The target is a PadR-type transcription regulator from the bacterial family Erysipelotrichaceae. The site is a largely hydrophobic surface formed by several helices, with polar residues along its edges.

Target sequence: MAFQISGPMLEMCILAALDQEDSYGYKLTQSTAIPLGLSESTLYPVLRRLKKQGFLDVYDLNHDGRNRRYYAITPEGKRYYIELLAEWADLVKKISAVIQSDKDSCHVADGSA

The starting design is a 63-residue minibinder with two helices joined by a loop: SSSSSSSSSTSEELKEALKAFKEVVEAMLKVFAKAPKNGKTSPLVRELIKEFEELIKIIEKFE

Folding the sequences together gives this model.
Amino acid sequence: MAFQISGPMLEMCILAALDQEDSYGYKLTQSTAIPLGLSESTLYPVLRRLKKQGFLDVYDLNHDGRNRRYYAITPEGKRYYIELLAEWADLVKKISAVIQSDKDSCHVADGSA
Amino acid sequence: SSSSSSSSSTSEELKEALKAFKEVVEAMLKVFAKAPKNGKTSPLVRELIKEFEELIKIIEKFE
């Protein structure tokens, strides 16, 4: 059964990739969508939404006679990305605690974490 | 204290769900672990990677 929360994960992964360097659609697809089991056609609507929200800038670069559309994270996008990272880390901690509690509920809590 | 009724009849469904979730977590970890070291890995990214790795270990123990 396929797990269906790929949209929010793709958004965070796109921002992670662009926080490290500007990139274009094909390269972003290979670094973000493909590992998540998604396609390039899923990527572009997310990029458009992030640009509309002001989290990405777009510019065109002519290289080897080909025009490529590059995306760059904005300062607002970096702030949003940092918030997403914190929210995801907190969510993962909560999930881990629930799973651990179900397995080992009667044991002494590990305070040394 | 424990609410004493645990459902053993859904144990196999829970194991399957955790396995599927682990696969998603591993895919996300690959995205963040592939991130180039061409600058500065945010402390938040390193924390998230650590939490993902811990979650994977916890799920594997459940199996």

The binder's first helix lies against target residues including Met9, Cys13 and Leu36, while its second follows the target helix from Ile82 to Lys103. All structures and outcomes here are computed, not measured. Each variant is compared with the working design, the best so far, and every mutation is in the binder.

## The N-terminus and loop

What do Ser2Asn, Ser4Ala and Gly39Tyr do together? The variant ranks higher and becomes the working design. Positions 2 and 4 make no lasting target contact before or after. Tyr39 grazes target Asp19 and Gln20, which the glycine did not, and nearby binder Thr41 gains a hydrogen bond to target Asp19 and packing against target Tyr81 and Ile82. A better-seated loop is a plausible explanation.

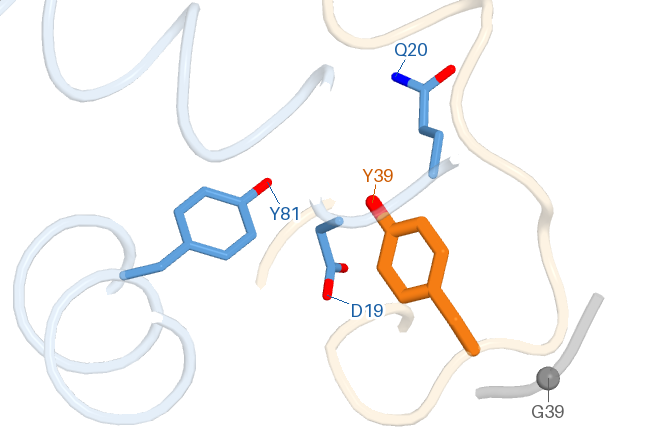
Gly39Tyr near target Asp19, Gln20 and Tyr81, with the old binder overlaid on the new pose (old side chain gray, new orange, target residues blue). In every panel, a dashed line is a polar contact in that particular model; the text counts only contacts that most of the models share.

## Along the first helix

How does the design take Leu18Asp, Phe21Val and Val31Thr? It ranks far lower, with no reliable binding pose. In the working design, Leu18 meets target Ile99, Phe21 meets target Phe3 and Ile95, and Val31 meets target Cys13. Adding charge, removing bulk and adding a hydroxyl could each disturb these nonpolar contacts.

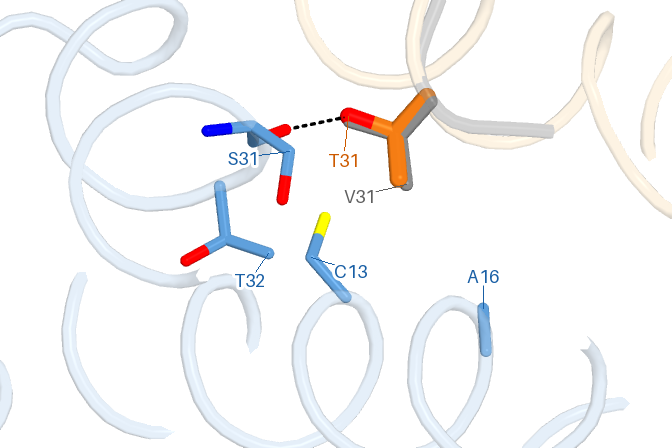
Val31Thr with target Cys13, Ala16, Ser31 and Thr32.

## Basic side chains

What about Lys34Arg, Glu51Lys and Ile58Lys? This combination ranks lower. Arg34 finds target Ser31, but both new lysines only skim the surface. Glu51 had rested on target Val92 and Lys93, and Ile58 on target Ser96, Ile99 and Gln100. Positive charge near target Lys93 may be unwelcome, and binder Thr41 also loses its hydrogen bond.

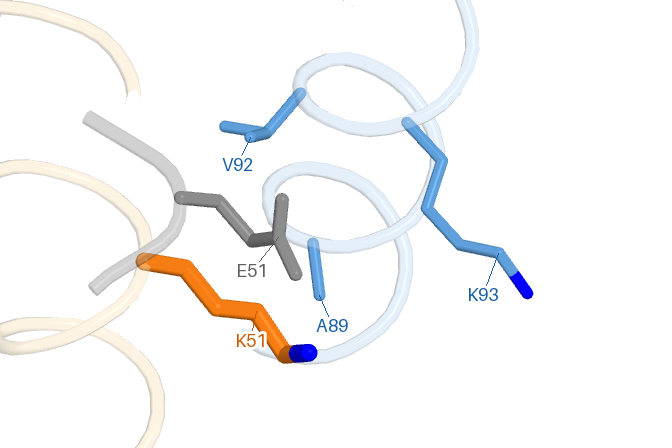
Glu51Lys beside target Ala89, Val92 and Lys93.

## Serines and a methionine

Where do Ala27Ser, Glu51Ser and Lys61Met leave the design? Far lower in the ranking, and without a dependable pose. Serine puts a hydroxyl where Ala27 touched target Pro35, and is probably too short to replace Glu51 against target Val92 and Lys93. Lys61 had only brushed target Gln100.

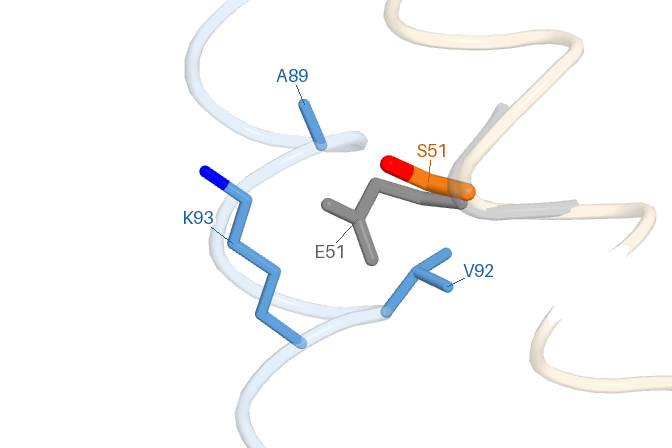
Glu51Ser beside target Ala89, Val92 and Lys93.

## The ends of the first helix

How do Leu14Arg, Val31Ala and Phe32Leu fare? They rank far lower, and the pose becomes uncertain. Leu14 had no stable target contact, whereas Val31 covered target Cys13 and Phe32 covered target Met12 and Ala16. Shrinking both neighbors may leave that patch underfilled.

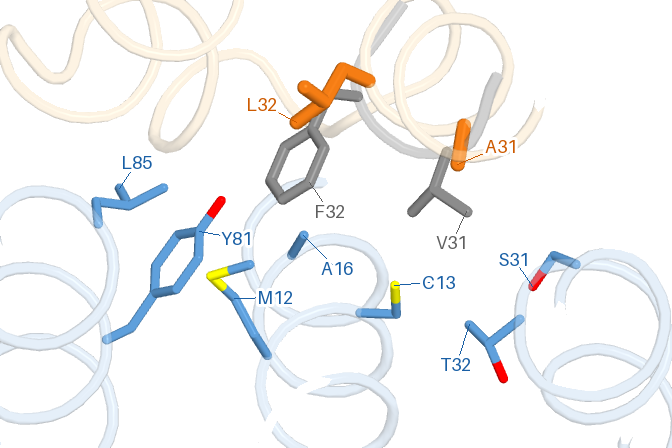
Phe32Leu and Val31Ala, overlaid on the earlier pose, near target Met12, Cys13 and Ala16.

## Positions 31, 34 and 51

What happens with Val31Ala, Lys34Ile and Glu51Lys? The variant ranks far lower, with no convincing pose. Lys34 made only a glancing contact with target Gln20, so suspicion falls more on the reduced bulk at target Cys13 and the charge reversal near target Lys93. Both have appeared in lower-ranking variants, though never alone.

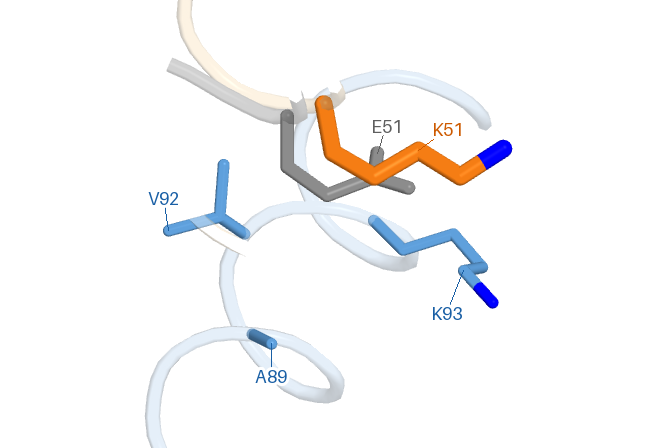
Glu51Lys, overlaid on the earlier pose, near target Ala89, Val92 and Lys93.

## Both helices and the loop

What comes of Phe21Leu, Met28Val, Thr41Pro and Ile58Ala? The design ranks higher, and all four are carried forward. Val28 adds target Met9 to the Cys13 contact that methionine made. The others give up contacts: Leu21 keeps only target Ile95, Ala58 keeps only target Gln100, and Pro41 leaves the interface.

Meanwhile, binder Pro36, Leu44 and Leu48 gain target Glu21, Ala86 and Leu85, respectively, and Tyr39 now hydrogen-bonds to target Asp19. Smaller side chains and a stiffer loop may let the binder settle differently, but no single mutation can take the credit.

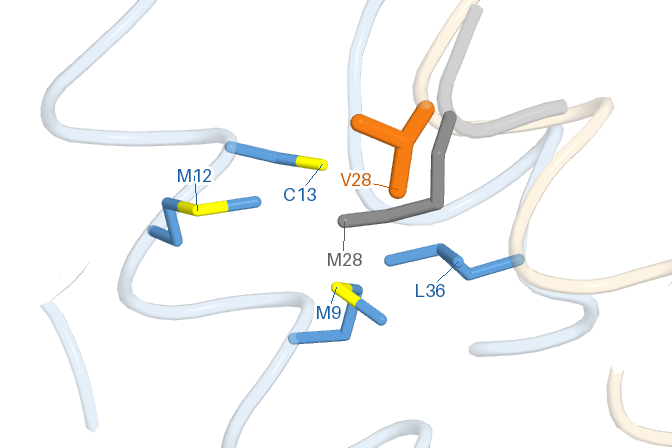
Met28Val among target Met9, Met12, Cys13 and Leu36.

## The loop and second helix

How does this working design respond to Tyr39Phe, Leu44Val and Leu55Lys? It ranks far lower and loses its defined pose. Phenylalanine lacks the hydroxyl that may bond to target Asp19, and valine shortens the reach toward target Ile82, Leu85 and Ala86. Lysine brings charge to a leucine contact with target Val92, Ile95 and Ser96, a mostly nonpolar setting.

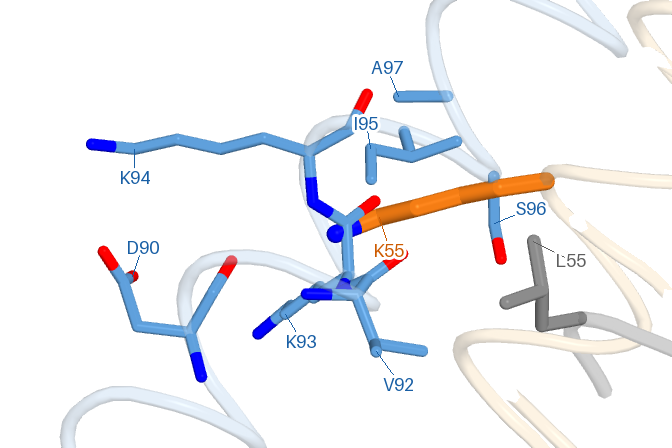
Leu55Lys, overlaid on the earlier pose, near target Val92, Ile95 and Ser96.

## Positions 39, 44 and 58

And Tyr39Asn, Leu44Ile and Ala58Lys? These rank far lower, with no trustworthy pose. Asparagine can hydrogen-bond but may not reach target Asp19 as tyrosine does. Isoleucine branches closer to the backbone than leucine, which could alter the fit against target Leu85, and lysine is much longer than the alanine facing target Gln100.

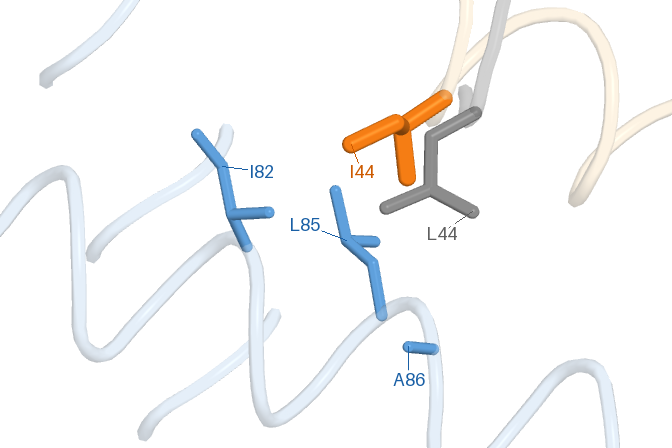
Leu44Ile with target Ile82, Leu85 and Ala86.

## Redistributing bulk

What is the effect of Ala27Leu, Leu44Ile, Leu55Trp and Phe62Lys? The ranking falls far lower, and no clear pose emerges. Ala27 already touches target Pro35 and Leu36, so leucine may crowd them, as tryptophan may crowd target Val92 and Ile95. Phe62Lys also removes an aromatic ring from target Ile99.

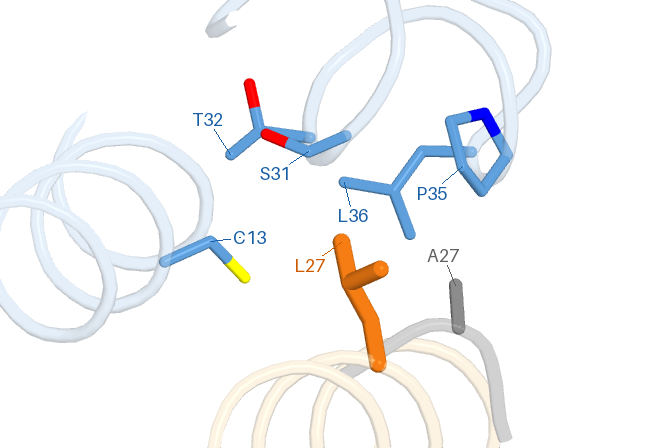
Ala27Leu near target Cys13, Pro35 and Leu36.

## Longer side chains

How do Ala20Glu, Val28Leu and Ala35Ile compare? They rank far lower. Glu20 keeps alanine's contact with target Ala2 and adds a hydrogen bond to its backbone, while Ile35 stays on target Gln20. Leu28, however, meets target Leu36 instead of Met9 and Cys13, and binder Ala27, Pro36 and Leu44 each lose a partner. The binder seems to have shifted, at a cost the new bond does not repay.

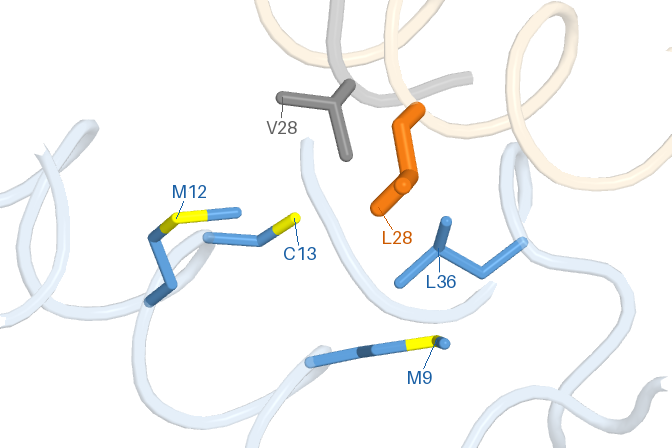
Val28Leu among target Met9, Met12, Cys13 and Leu36.

## Swapping leucines

What follows from Leu21Lys, Leu48Lys and Leu55Met? The variant ranks far lower, its pose unresolved. Leu21 lay on target Ile95, and Leu48 among target Met12, Leu85 and Ala89. Burying lysine in such places means stripping water from a charge, a likelier problem than the milder swap at position 55.

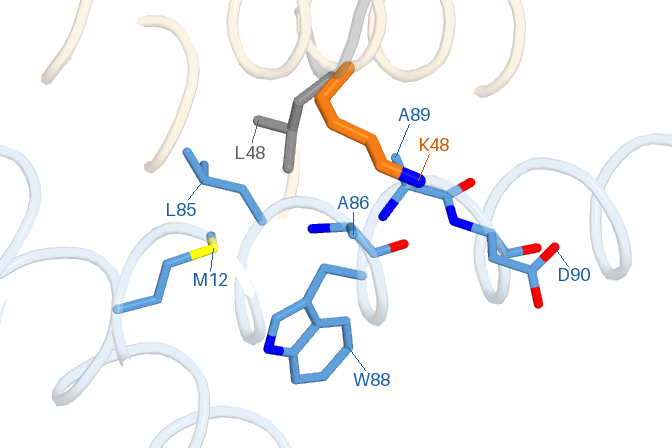
Leu48Lys, overlaid on the earlier pose, near target Met12, Leu85 and Ala89.

## Positions 39, 48 and 52

Where do Tyr39Trp, Leu48Gln and Phe52Val land? They rank far lower, again without a credible pose. Glutamine puts a polar amide into the nonpolar surroundings of Leu48, and valine probably cannot span target Met9 and Val92 as Phe52 did. Tryptophan also changes the shape presented to target Asp19 and Gln20.

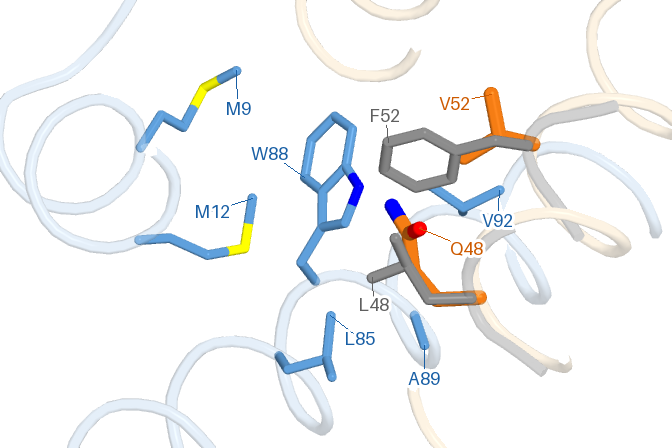
Leu48Gln and Phe52Val near target Met9, Met12, Leu85, Ala89 and Val92.

## Positions 28, 51 and 55

What do Val28Leu, Glu51Met and Leu55Phe bring? This variant ranks higher and takes over as the working design. Leu28 keeps target Met9 and Cys13 and adds Met12. Met51 retains target Lys93 and adds Ala89, while Phe55 covers target Val92 and Ile95 but leaves Ser96. Binder Val31 gains target Ala16 and Ala17, although Leu21 and Leu44 lose contacts.

Fuller hydrophobic packing is a reasonable reading. Val28Leu sat differently in the earlier, far lower-ranking variant, so its value appears to depend on the accompanying mutations.

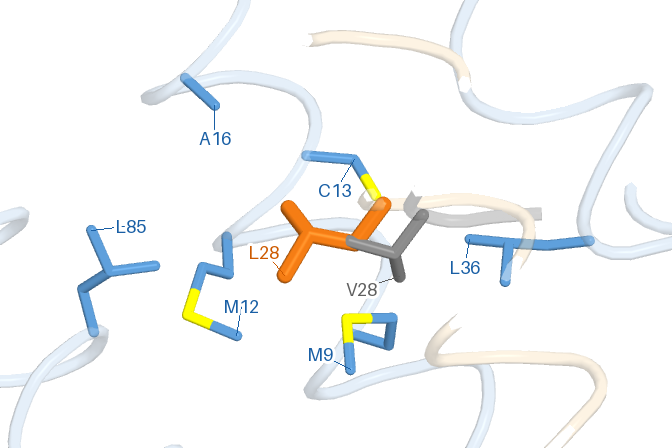
Val28Leu with target Met9, Met12, Cys13 and Ala16.

## Isoleucines and a tyrosine

How about Ala35Ile, Leu44Ile and Phe62Tyr? The design ranks far lower, and its placement becomes unreliable. Isoleucine may crowd target Gln20 where Ala35 sat, and tyrosine adds a hydroxyl near target Ile99. Every variant with Leu44Ile has ranked far lower, but Leu44 now only grazes target Ile82, so contacts explain that pattern poorly.

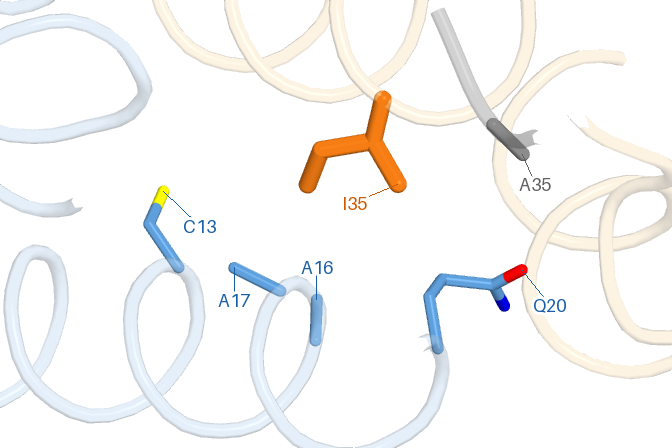
Ala35Ile near target Cys13, Ala16, Ala17 and Gln20.

## Phenylalanines and a proline

What results from Phe32Tyr, Pro36Asn and Phe52Met? A far lower rank, with no firm pose. Phe52 now lies against target Leu85, Trp88, Ala89 and Val92, a broad surface that flexible methionine may cover less well. Tyr32 adds polarity near target Ala16, and replacing Pro36 could loosen the loop at target Gln20 and Glu21.

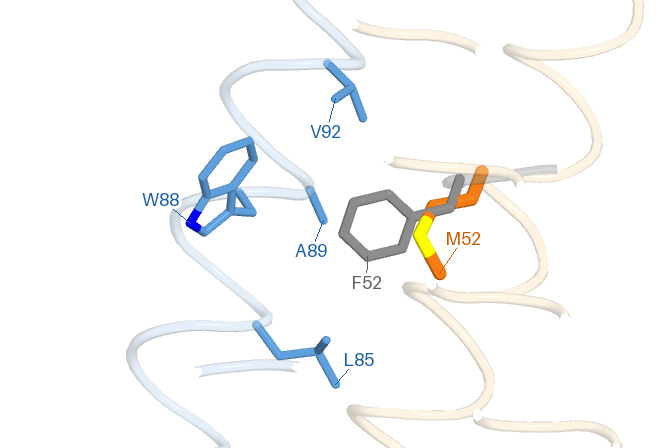
Phe52Met, overlaid on the earlier pose, with target Leu85, Trp88, Ala89 and Val92.

## The first helix's inner face

How do Leu21Tyr, Leu28Thr and Phe32Met work out? They rank lower. Tyr21 extends leucine's contact with target Trp88 to Met9, Leu91 and Ile95. But Thr28 keeps only target Met12, Met32 barely reaches the target Ala16 that phenylalanine covered, and binder Val31 loses target Cys13. The losses around Cys13 seem to outweigh the gains.

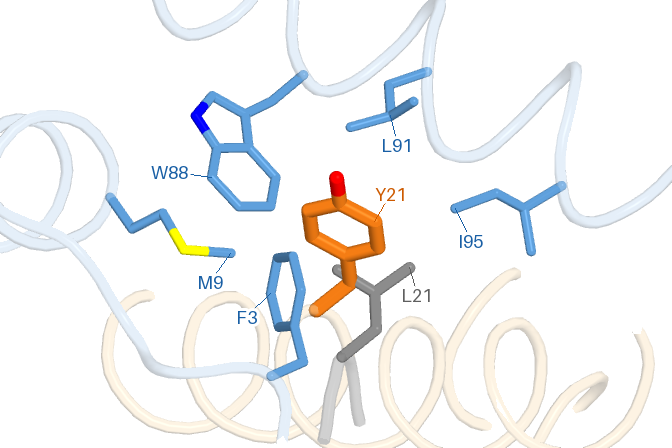
Leu21Tyr among target Phe3, Met9, Trp88, Leu91 and Ile95.

## Positions 24, 51 and 52

What do Val24Ile, Met51Gln and Phe52Met change? The variant ranks far lower. Ile24 touches target Ile5, Met9 and Leu36, just as valine did. Gln51 makes only light contacts where methionine rested on target Ala89 and Lys93, and Met52 loses target Ala89 and Val92. Thinner packing along the second helix is a likely cause, and binder Val31 also slips off target Cys13.

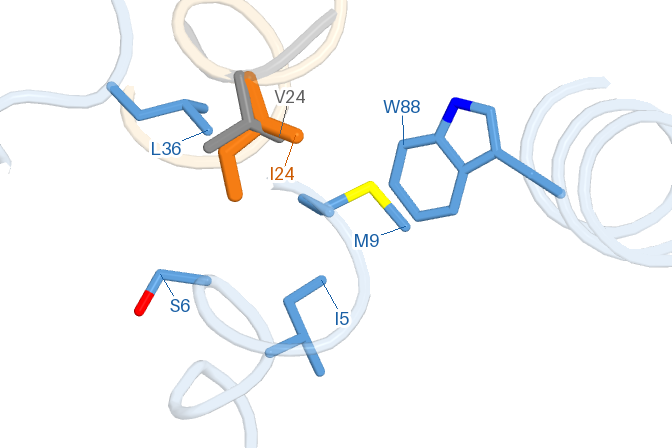
Val24Ile near target Ile5, Met9 and Leu36.

## What this target wants

The best design overall is the one completed by Val28Leu, Glu51Met and Leu55Phe. It ranks far higher than the start and has a confidently predicted interface.

Final sequence: SNSASSSSSTSEELKEALKALKEVVEALLKVFAKAPKNYKPSPLVRELIKMFEEFIKAIEKFE

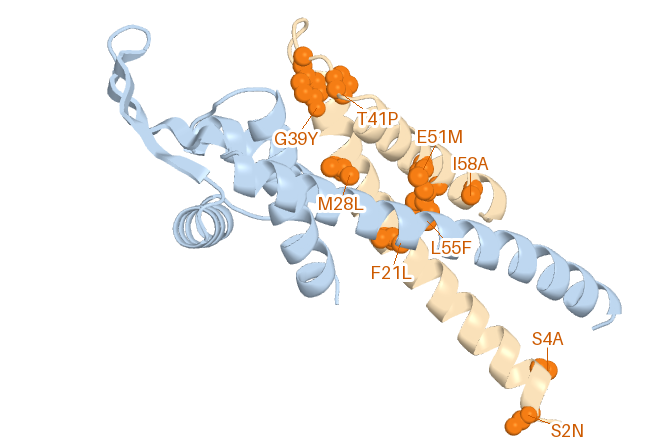
The final complex, with the target pale blue, the binder pale orange and side chains that differ from the start as orange spheres.

Mutations were always made in groups, so preferences at single positions are inferences. On the binder's first helix, the predictions favor nonpolar side chains of well-matched size: Leu21 against target Trp88, Val24 and a small Ala27 against target Leu36, and Leu28, Val31 and Phe32 over the target patch from Met9 to Ala17. In the loop, they favor Ala35, Pro36 and a hydrogen-bonding Tyr39 along the target's polar edge at Asp19, Gln20 and Glu21.

On the second helix, they favor Leu48, Met51, Phe52 and Phe55 along the target's Leu85 to Ile95 stretch, followed by a small Ala58 and by Phe62 on target Ile99. Leu44 is worth keeping despite its light contact. The changes they disfavor are charged or polar groups on this hydrophobic face, lysine at position 51 or 58, smaller side chains at 31, 32 or 52, and extra bulk at 27 or 35.